# Designing a minibinder against RaiA

The target is the bacterial ribosome-associated translation inhibitor RaiA: MDIDVVGRGYEVDEEIRDRIRKRFERVEKQVSEHARLELVLREEANPSISEKFVAEATLRLKGVTLHAEERATRMEAAVKSVSQDIRRQVKRHRELRRNRAATRRTVGRAKGDAA

The starting minibinder is: GEPELPKELEKAFEKILKEHKEEFEKIVNSYPRNDADDIMQAMLEYAKEKGLNTDVLVPAFDEIEDFYKNQEKTVDYLKKILKEV

Backbone model:
Amino acid sequence: MDIDVVGRGYEVDEEIRDRIRKRFERVEKQVSEHARLELVLREEANPSISEKFVAEATLRLKGVTLHAEERATRMEAAVKSVSQDIRRQVKRHRELRRNRAATRRTVGRAKGDAA
Amino acid sequence: GEPELPKELEKAFEKILKEHKEEFEKIVNSYPRNDADDIMQAMLEYAKEKGLNTDVLVPAFDEIEDFYKNQEKTVDYLKKILKEV
């Protein structure tokens, strides 16, 4: 999985890059090596906002793109939350693909509109 | 009920847990009960440092997590299996 991290008004250092690699390790083991993850990390300028750190993730898989955005009072916490959201979506996507494969083997159910 | 791991995966998983039981118990007990994700990440980082097989740990964690779909129940199960190994 290729991981690209971009900062917008936020400096992306090697410490946060290492945390991102660790947080997405479980995702990486569940997707193709050709998967592409893009993270955008930004800080809100508005002093009225307490949760000023925003992490936005876009995971491009074959035939689907998954997206999540989370905010927190610390960037590490925003990255944690967005990684949890992406991992949950990846698990659901894998379950749906497996269920479609199993359904194709049973007579009378190829692909349903019920999904 | 409890998660039913494939027998080969379960055997390999329990062997890893048994060989490093004290450190894994320390990790599991260092976090709030509702923080299964941080617990599992810390266990994976320890495993990498010790050269343990994360290709066993990851699918085992995923099976347990998918069975319960609940942080506290997942942590409770990890504590239980660590006591039993």
């Amino acid at each position: 999985m290729d991981i690209d991290v971009v900062g917008r008004g936020y400096e992306v250092d090697e410490e946060i890059r290492d945390r991102i690699r660790k947080r997405f390790e479980r995702v990486e083991k569940q997707v193709s090596e050709h998967a592409r993850l893009e993270l955008v990390l930004r800080e809100e300028a508005n002093p009225s906002i307490s949760e000023k750190f925003v992490a936005e993730a876009t995971l491009r898989l074959k035939g689907v793109t998954l997206h999540a955005e989370e905010r927190a009072t610390r960037m590490e916490a925003a990255v944690k939350s967005v990684s949890q959201d992406i991992r949950r979506q990846v698990k659901r996507h894998r379950e749906l693909r497996r269920n479609r494969a199993a359904t194709r083997r049973t007579v009378g159910r190829a692909k349903g509109d019920a999904a | 009920g409890e998660p039913e791991l494939p027998k080969e995966l379960e055997k390999a998983f329990e062997k890893i847990l048994k060989e490093h039981k004290e450190e894994f118990e320390k990790i599991v007990n260092s976090y709030p009960r509702n923080d299964a994700d941080d617990i599992m990440q810390a266990m994976l980082e320890y495993a990498k440092e010790k050269g343990l097989n994360t290709d066993v740990l990851v699918p085992a964690f995923d099976e347990i997590e998918d069975f319960y779909k609940n942080q506290e129940k997942t942590v409770d199960y990890l504590k239980k299996i660590l006591k039993e190994v």

Every structure and binding outcome here is a computational prediction, not a measurement.

## Helices 2 and 3

Problem: The first step mutates the starting binder, our baseline. Is any binding benefit predicted from L44I, K48P and D62Y?

Solution: None. They are a predicted liability, so the baseline stays. On helix 2, L44 packs against target R26 and K48 pairs with target E25; on helix 3, D62 forms salt bridges with target R26 and K91. The variant has no reliable docked structure. Lost charge pairs or a helix-disrupting proline could be responsible.

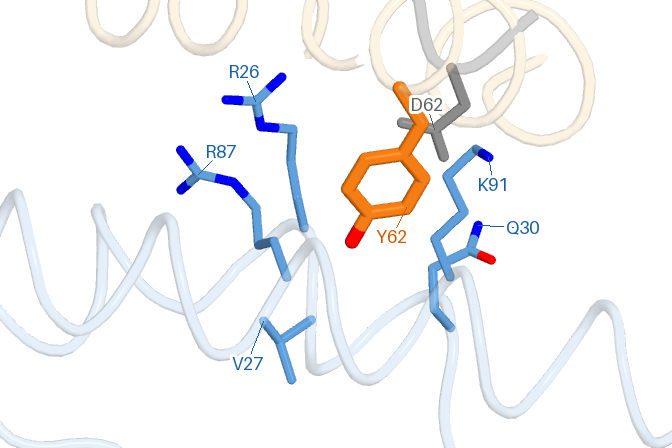
D62Y near target R26, Q30, R87 and K91, with the old side chain gray, the new one orange and target residues blue. Dashes in these pictures mark polar contacts in a single prediction; the text goes by what most predictions agree on, which may be fewer bonds.

Problem: Does predicted binding rise after D37W, T54E and D62L?

Solution: No, it falls, and the baseline stays. D37, on helix 2, bonds to target Q84 and R87, while T54, on helix 3, only grazes target K29. The variant cannot be placed with confidence, perhaps because two acids facing a basic surface become hydrophobic.

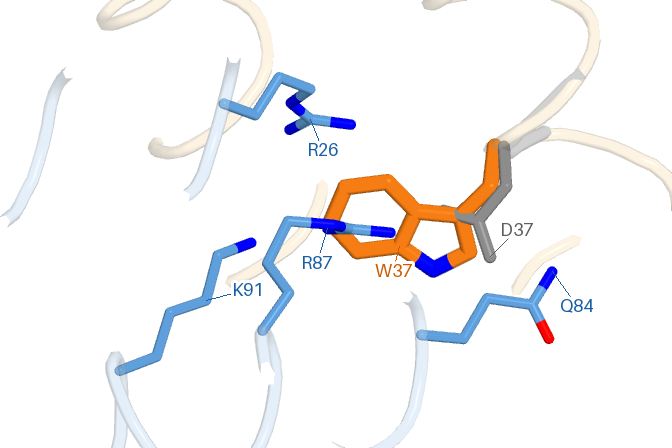
D37W, overlaid on the earlier pose, near target R26, Q84, R87 and K91.

Problem: What verdict describes the modelled binding consequence of A12E, L44F and T74I?

Solution: Negligible. The baseline stays. Positions 12 and 74, on helices 1 and 4, make no lasting target contact. F44 reaches beyond target R26 to E25 and K29, while binder D37 trades its hydrogen bond to target Q84 for a salt bridge with R23. The ring seems to fit, with no net gain for the trio.

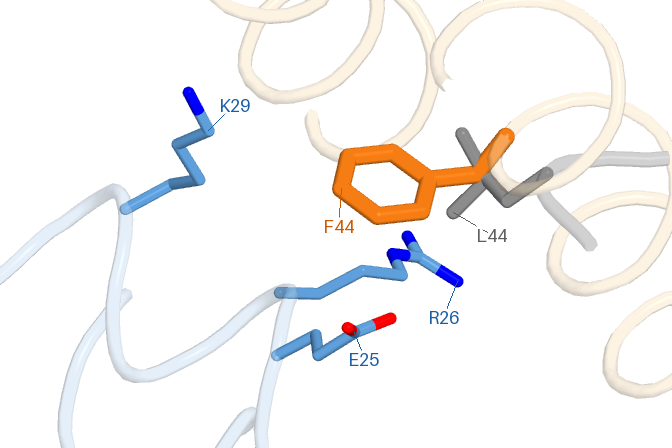
L44F beside target E25, R26 and K29.

Problem: Is the Q41I variant expected to hold the target more tightly?

Solution: Seemingly yes, by a large margin, and it becomes the baseline. Q41, on helix 2, lies against target K22 and hydrogen-bonds to its backbone. Isoleucine gives up that bond but packs against both K22 and R23. Lysine and arginine have long hydrocarbon stems beneath their charged tips, and covering these probably pays. Binder D37 also shifts from target Q84 toward R23.

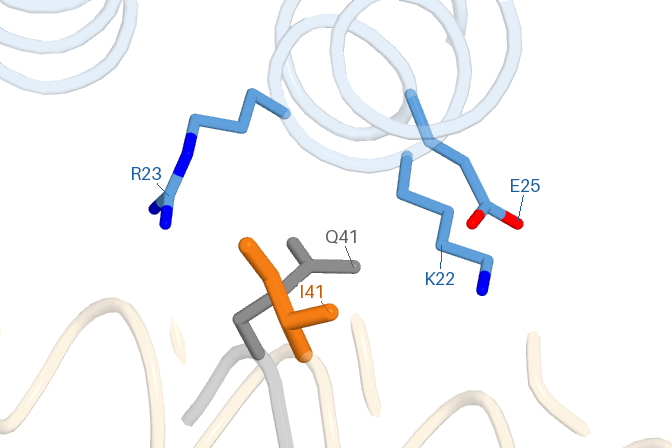
Q41I beside target K22, R23 and E25.

## Helix 4, its preceding loop and the helix 2 acids

Problem: Which way does predicted affinity move with T54V, F67P and Q71E?

Solution: Upward, and all three join the baseline. Position 54 still only brushes target K29, and the new loop proline comes just within reach of target R88. On helix 4, Q71 merely skims target Q84, whereas E71 forms a salt bridge with K80. Binder D38 switches from target K80 to R19, and binder K69 gains a pairing with target D85. The new charge pairs plausibly help, but no single mutation can take the credit.

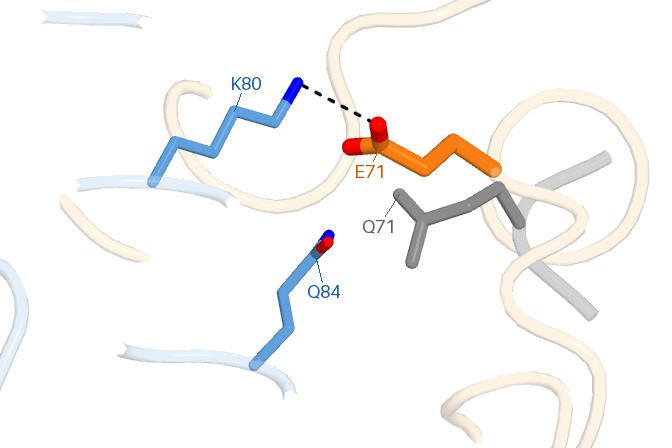
Q71E near target K80 and Q84.

Problem: Is any binding benefit predicted from D37E, D38N and I41L?

Solution: None. They are a large predicted liability, and are dropped. E37 keeps the salt bridge to target R87 and adds R26, but loses the hydrogen bond to Q84. D38 pairs with target R19 and R23; neutral N38 manages only a hydrogen bond to R23. L41 touches the same residues as I41. The lost charge at 38 is a likely cause, though side-chain shape at 37 or 41 may matter too.

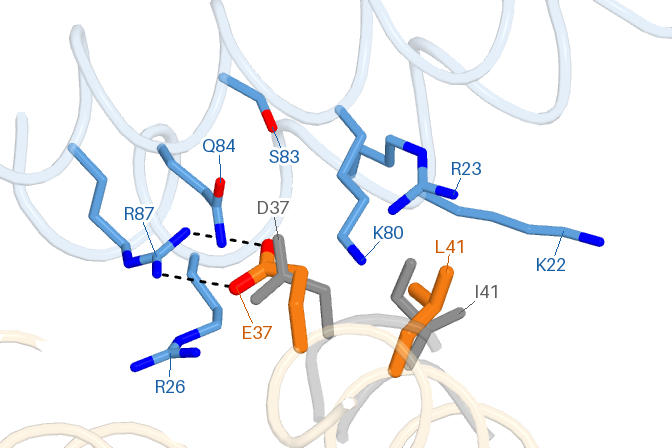
D37E and I41L among target K22, R23, R26, K80, Q84 and R87.

Problem: Does computed binding rise after D37N, V54T and E71L?

Solution: No, it falls steeply, and the baseline stays. N37 reduces the salt bridge with target R87 to a hydrogen bond, and L71 loses target K80. T54 gains a hydrogen bond to target K29, apparently too little to offset removing two negative charges.

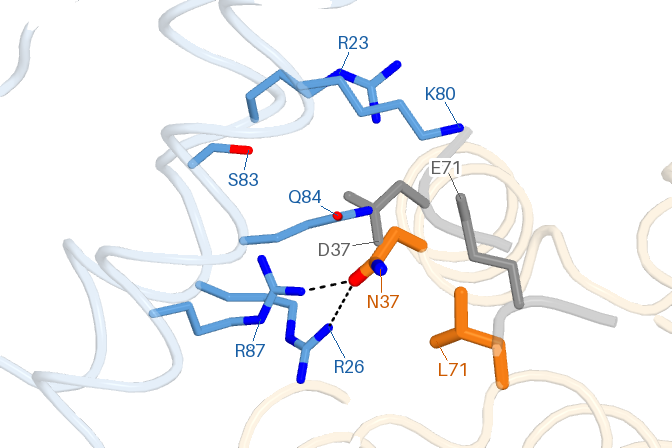
D37N and E71L with target R23, R26, K80, Q84 and R87.

Problem: What verdict describes the predicted binding consequence of D55N, D62A and P67Q?

Solution: Decline. The baseline stays. On helix 3, N55 gives up the salt bridge to target K29, and A62 loses both the pairing with target R26 and a backbone hydrogen bond to K91. Q67 loses the proline's faint contact with target R88. Binder E65 also lets go of target R26, though D37 picks it up. Fewer charge pairs probably explain the result.

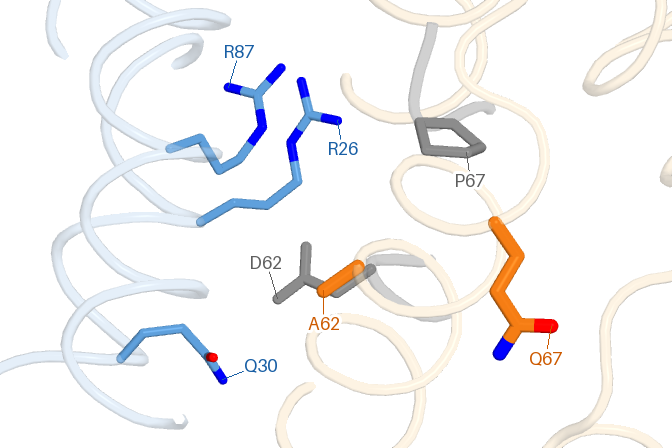
D62A and P67Q with target R26, Q30 and R87.

## Positions away from the contact surface

Problem: Is the K73E variant expected to hold the target more tightly?

Solution: Seemingly not; its modelled grip loosens, and the baseline stays. Neither residue at this helix 4 position makes a lasting target contact, yet binder K69 loses its salt bridge to target D85 and its packing on R88. The effect may be indirect, through the neighboring loop. Extra negative charge does not help everywhere.

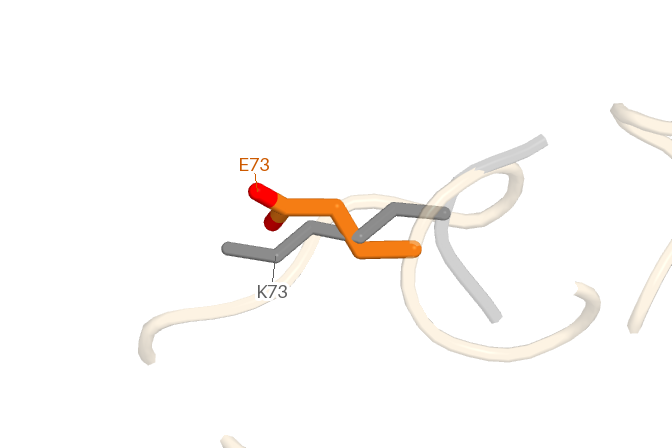
K73E, with no target residue close enough to draw.

Problem: Which way does predicted affinity move with E2L?

Solution: Nowhere much, so the baseline stays. Position 2, in the binder's N-terminal loop, makes no lasting target contact with either side chain. Binder D37 gains a salt bridge to target R26 without evident benefit.

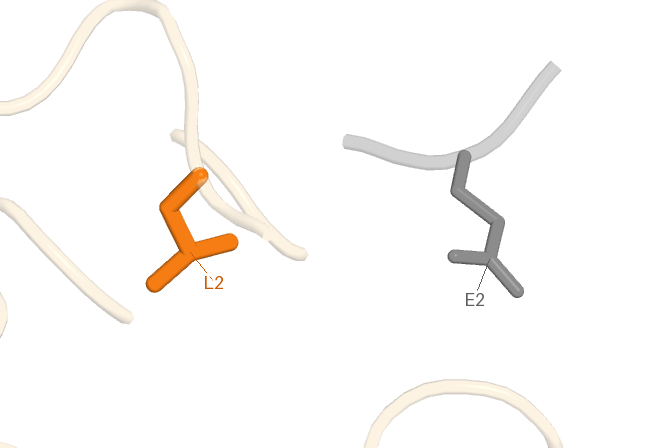
E2L, with the old binder overlaid on the new pose and no target residue close enough to draw.

## The face along target K22, R26 and R87

Problem: Is any binding benefit predicted from E45Q, K48D and E65K?

Solution: None. They are a severe predicted liability, and are dropped. E45, on helix 2, rests on target K22 near the like-charged E25. K48 pairs with target E25, and E65, in the loop, with target R26 and R87. No trustworthy complex emerges, plausibly because the two charge reversals turn attraction into repulsion.

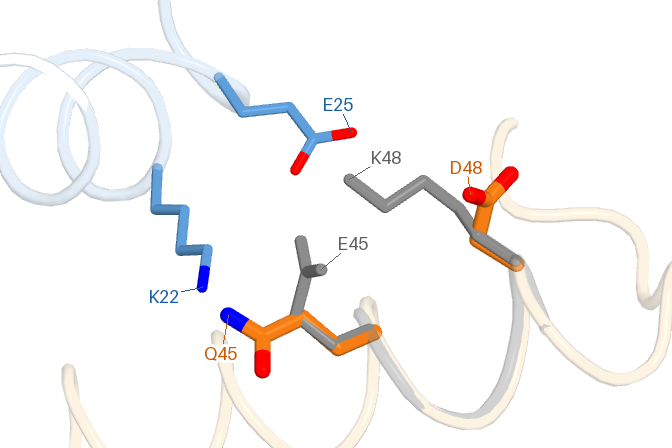
E45Q and K48D, overlaid on the earlier pose, near target K22 and E25.

Problem: Does modelled binding rise after I41Q, P59L and T74I?

Solution: No, it falls sharply, and the baseline stays. Q41 still lies against target K22 but loses R23. Position 59, on helix 3, only grazes target Q30 before and after, and position 74 stays out of contact. Binder D38 and K69 also lose their salt bridges to target R19 and D85, respectively. Undoing Q41I is the likeliest cause, given its earlier effect alone.

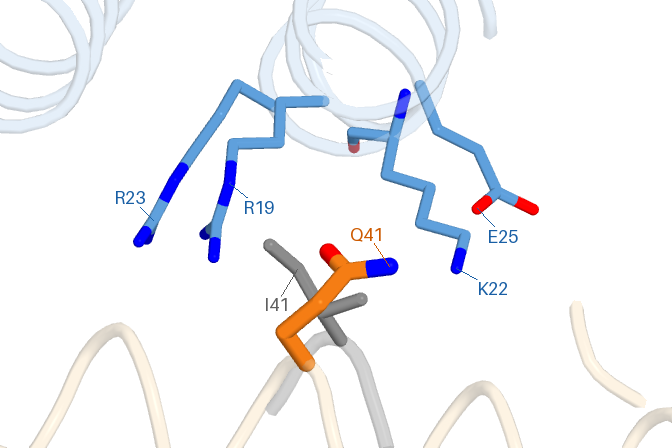
I41Q beside target R19, K22, R23 and E25.

Problem: What verdict describes the predicted binding consequence of D37N alone?

Solution: Decline. It is a large one, and the baseline stays. D37 packs against target K80 and Q84, hydrogen-bonds to Q84 and pairs with R87. Asparagine is nearly the same size, yet the variant's placement becomes uncertain, which suggests that the charge matters. Charge may not suffice, since the variant containing D37E also fared poorly.

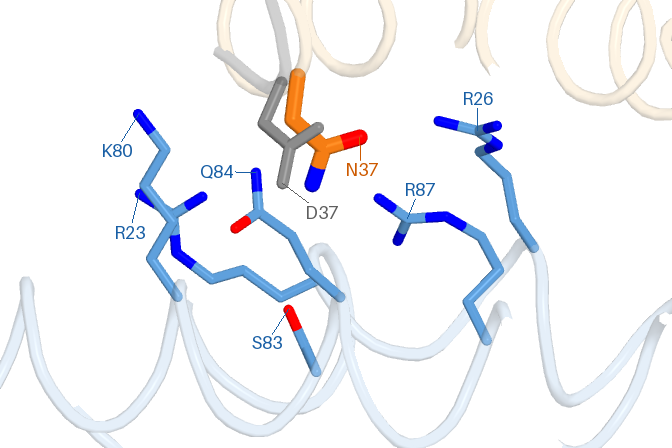
D37N, overlaid on the earlier pose, among target R23, R26, K80, Q84 and R87.

Problem: Is the variant with L44A, F61I and D62L expected to hold the target more tightly?

Solution: Seemingly not; its modelled grip loosens greatly, and the baseline stays. All three original residues meet target R26: L44 by packing, F61 on helix 3 by a light touch, and D62 by a salt bridge. The variant has no dependable docked structure, possibly because R26 loses both hydrophobic cover and a charge partner.

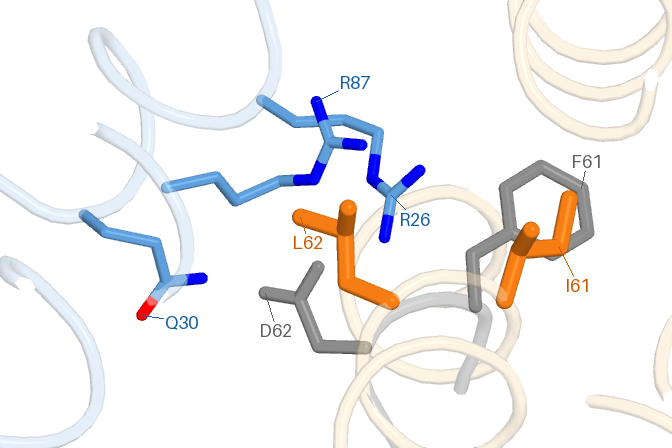
D62L and F61I, overlaid on the earlier pose, near target R26, Q30 and R87.

Problem: Which way does predicted affinity move with F61L, D62Q and E65L?

Solution: Far downward, so the baseline stays. These mutations remove both acids that pair with target R26, one of which also holds R87, along with the ring that brushes R26. The variant's position cannot be settled, and the missing charges are a reasonable suspect.

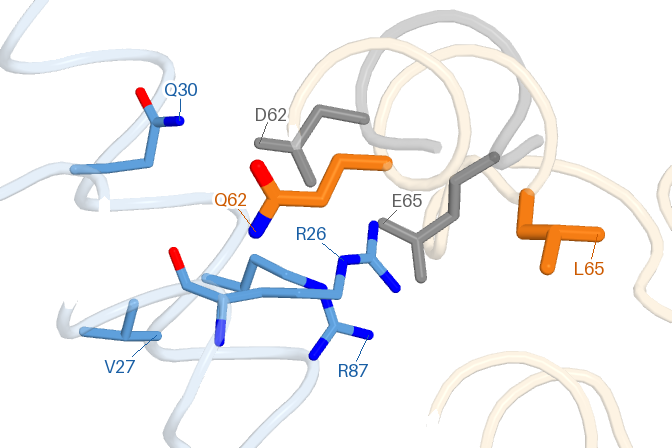
D62Q and E65L, overlaid on the earlier pose, near target R26, V27, Q30 and R87.

Problem: Is any binding benefit predicted from E65L alone?

Solution: None. It is a large predicted liability, and is dropped. Glutamate bridges target R26 and R87, whereas leucine hardly reaches either. Binder D62 loses R26 too, and D37's new pairing with it does not compensate. Unlike position 41, this site appears to need a partner for the charged tips.

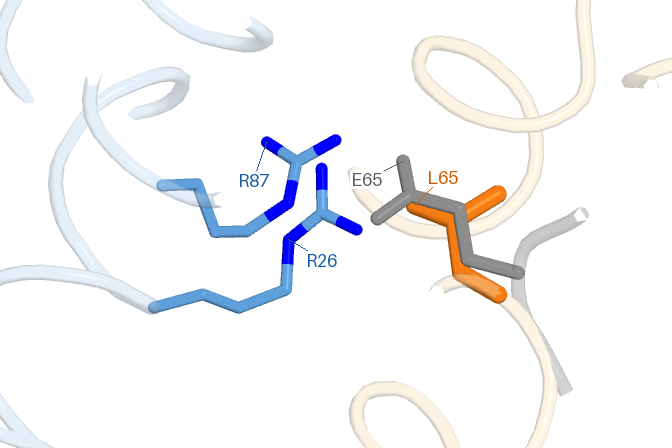
E65L beside target R26 and R87.

Problem: Does predicted binding rise after F61N, D62E and E71R?

Solution: No, it falls heavily, and the baseline stays. N61 removes the ring near target R26, E62 lengthens the acid that pairs with it, and R71 puts a positive charge where glutamate meets target K80. Without a reliable model of the complex, repulsion, altered reach and poorer binder packing all remain possible causes.

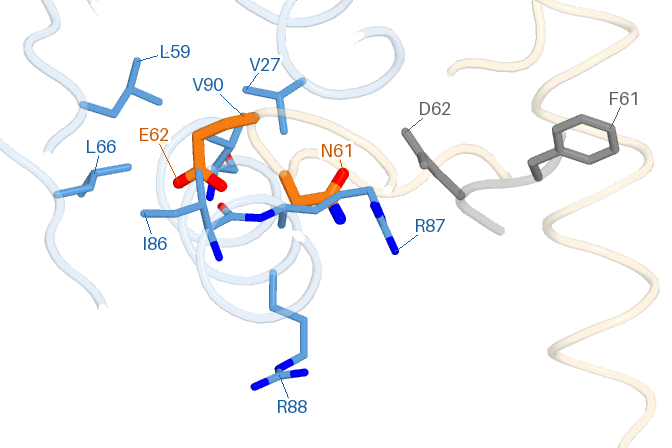
D62E and F61N, overlaid on the earlier pose, near target V27, I86, R87, R88 and V90.

## The whole interface

The best design carries Q41I, T54V, F67P and Q71E. It has a confidently modelled interface and is predicted to bind far better than the start.

Its sequence is: GEPELPKELEKAFEKILKEHKEEFEKIVNSYPRNDADDIMIAMLEYAKEKGLNVDVLVPAFDEIEDPYKNEEKTVDYLKKILKEV

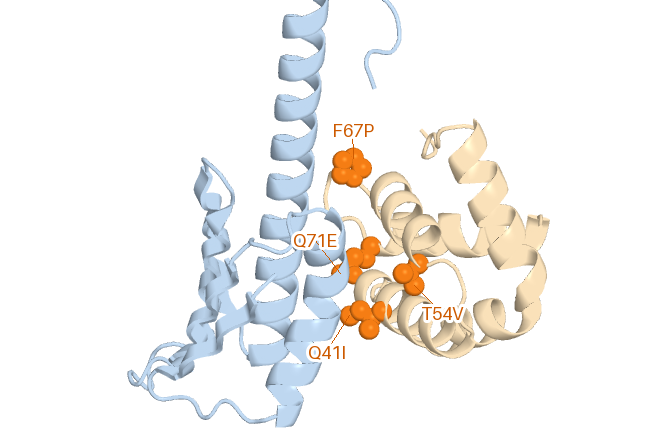
The final complex, with the target pale blue, the binder pale orange and side chains that differ from the start as orange spheres.

The predictions favor a binder that meets RaiA's basic helices with well-placed acids and covers their side-chain stems with hydrophobic residues. Single mutations give the clearest support to isoleucine at 41 against target K22 and R23, aspartate at 37 against Q84 and R87, and glutamate at 65 between R26 and R87.

Combined mutations suggest keeping binder D38 for target R19 and R23, D55 for K29, D62 for R26, and E71 for K80. Every variant altering position 62 fares worse, though it never changes alone. In the model, binder D35 also pairs with target K80, L44 and V58 cover target R26, and binder K48 and K69 meet target E25 and D85.

The predictions argue against neutralizing or reversing these paired charges, returning position 41 to glutamine, or adding an acid at 73. Hydrophobic side chains are favored where they can lie along a lysine or arginine stem without displacing a salt bridge.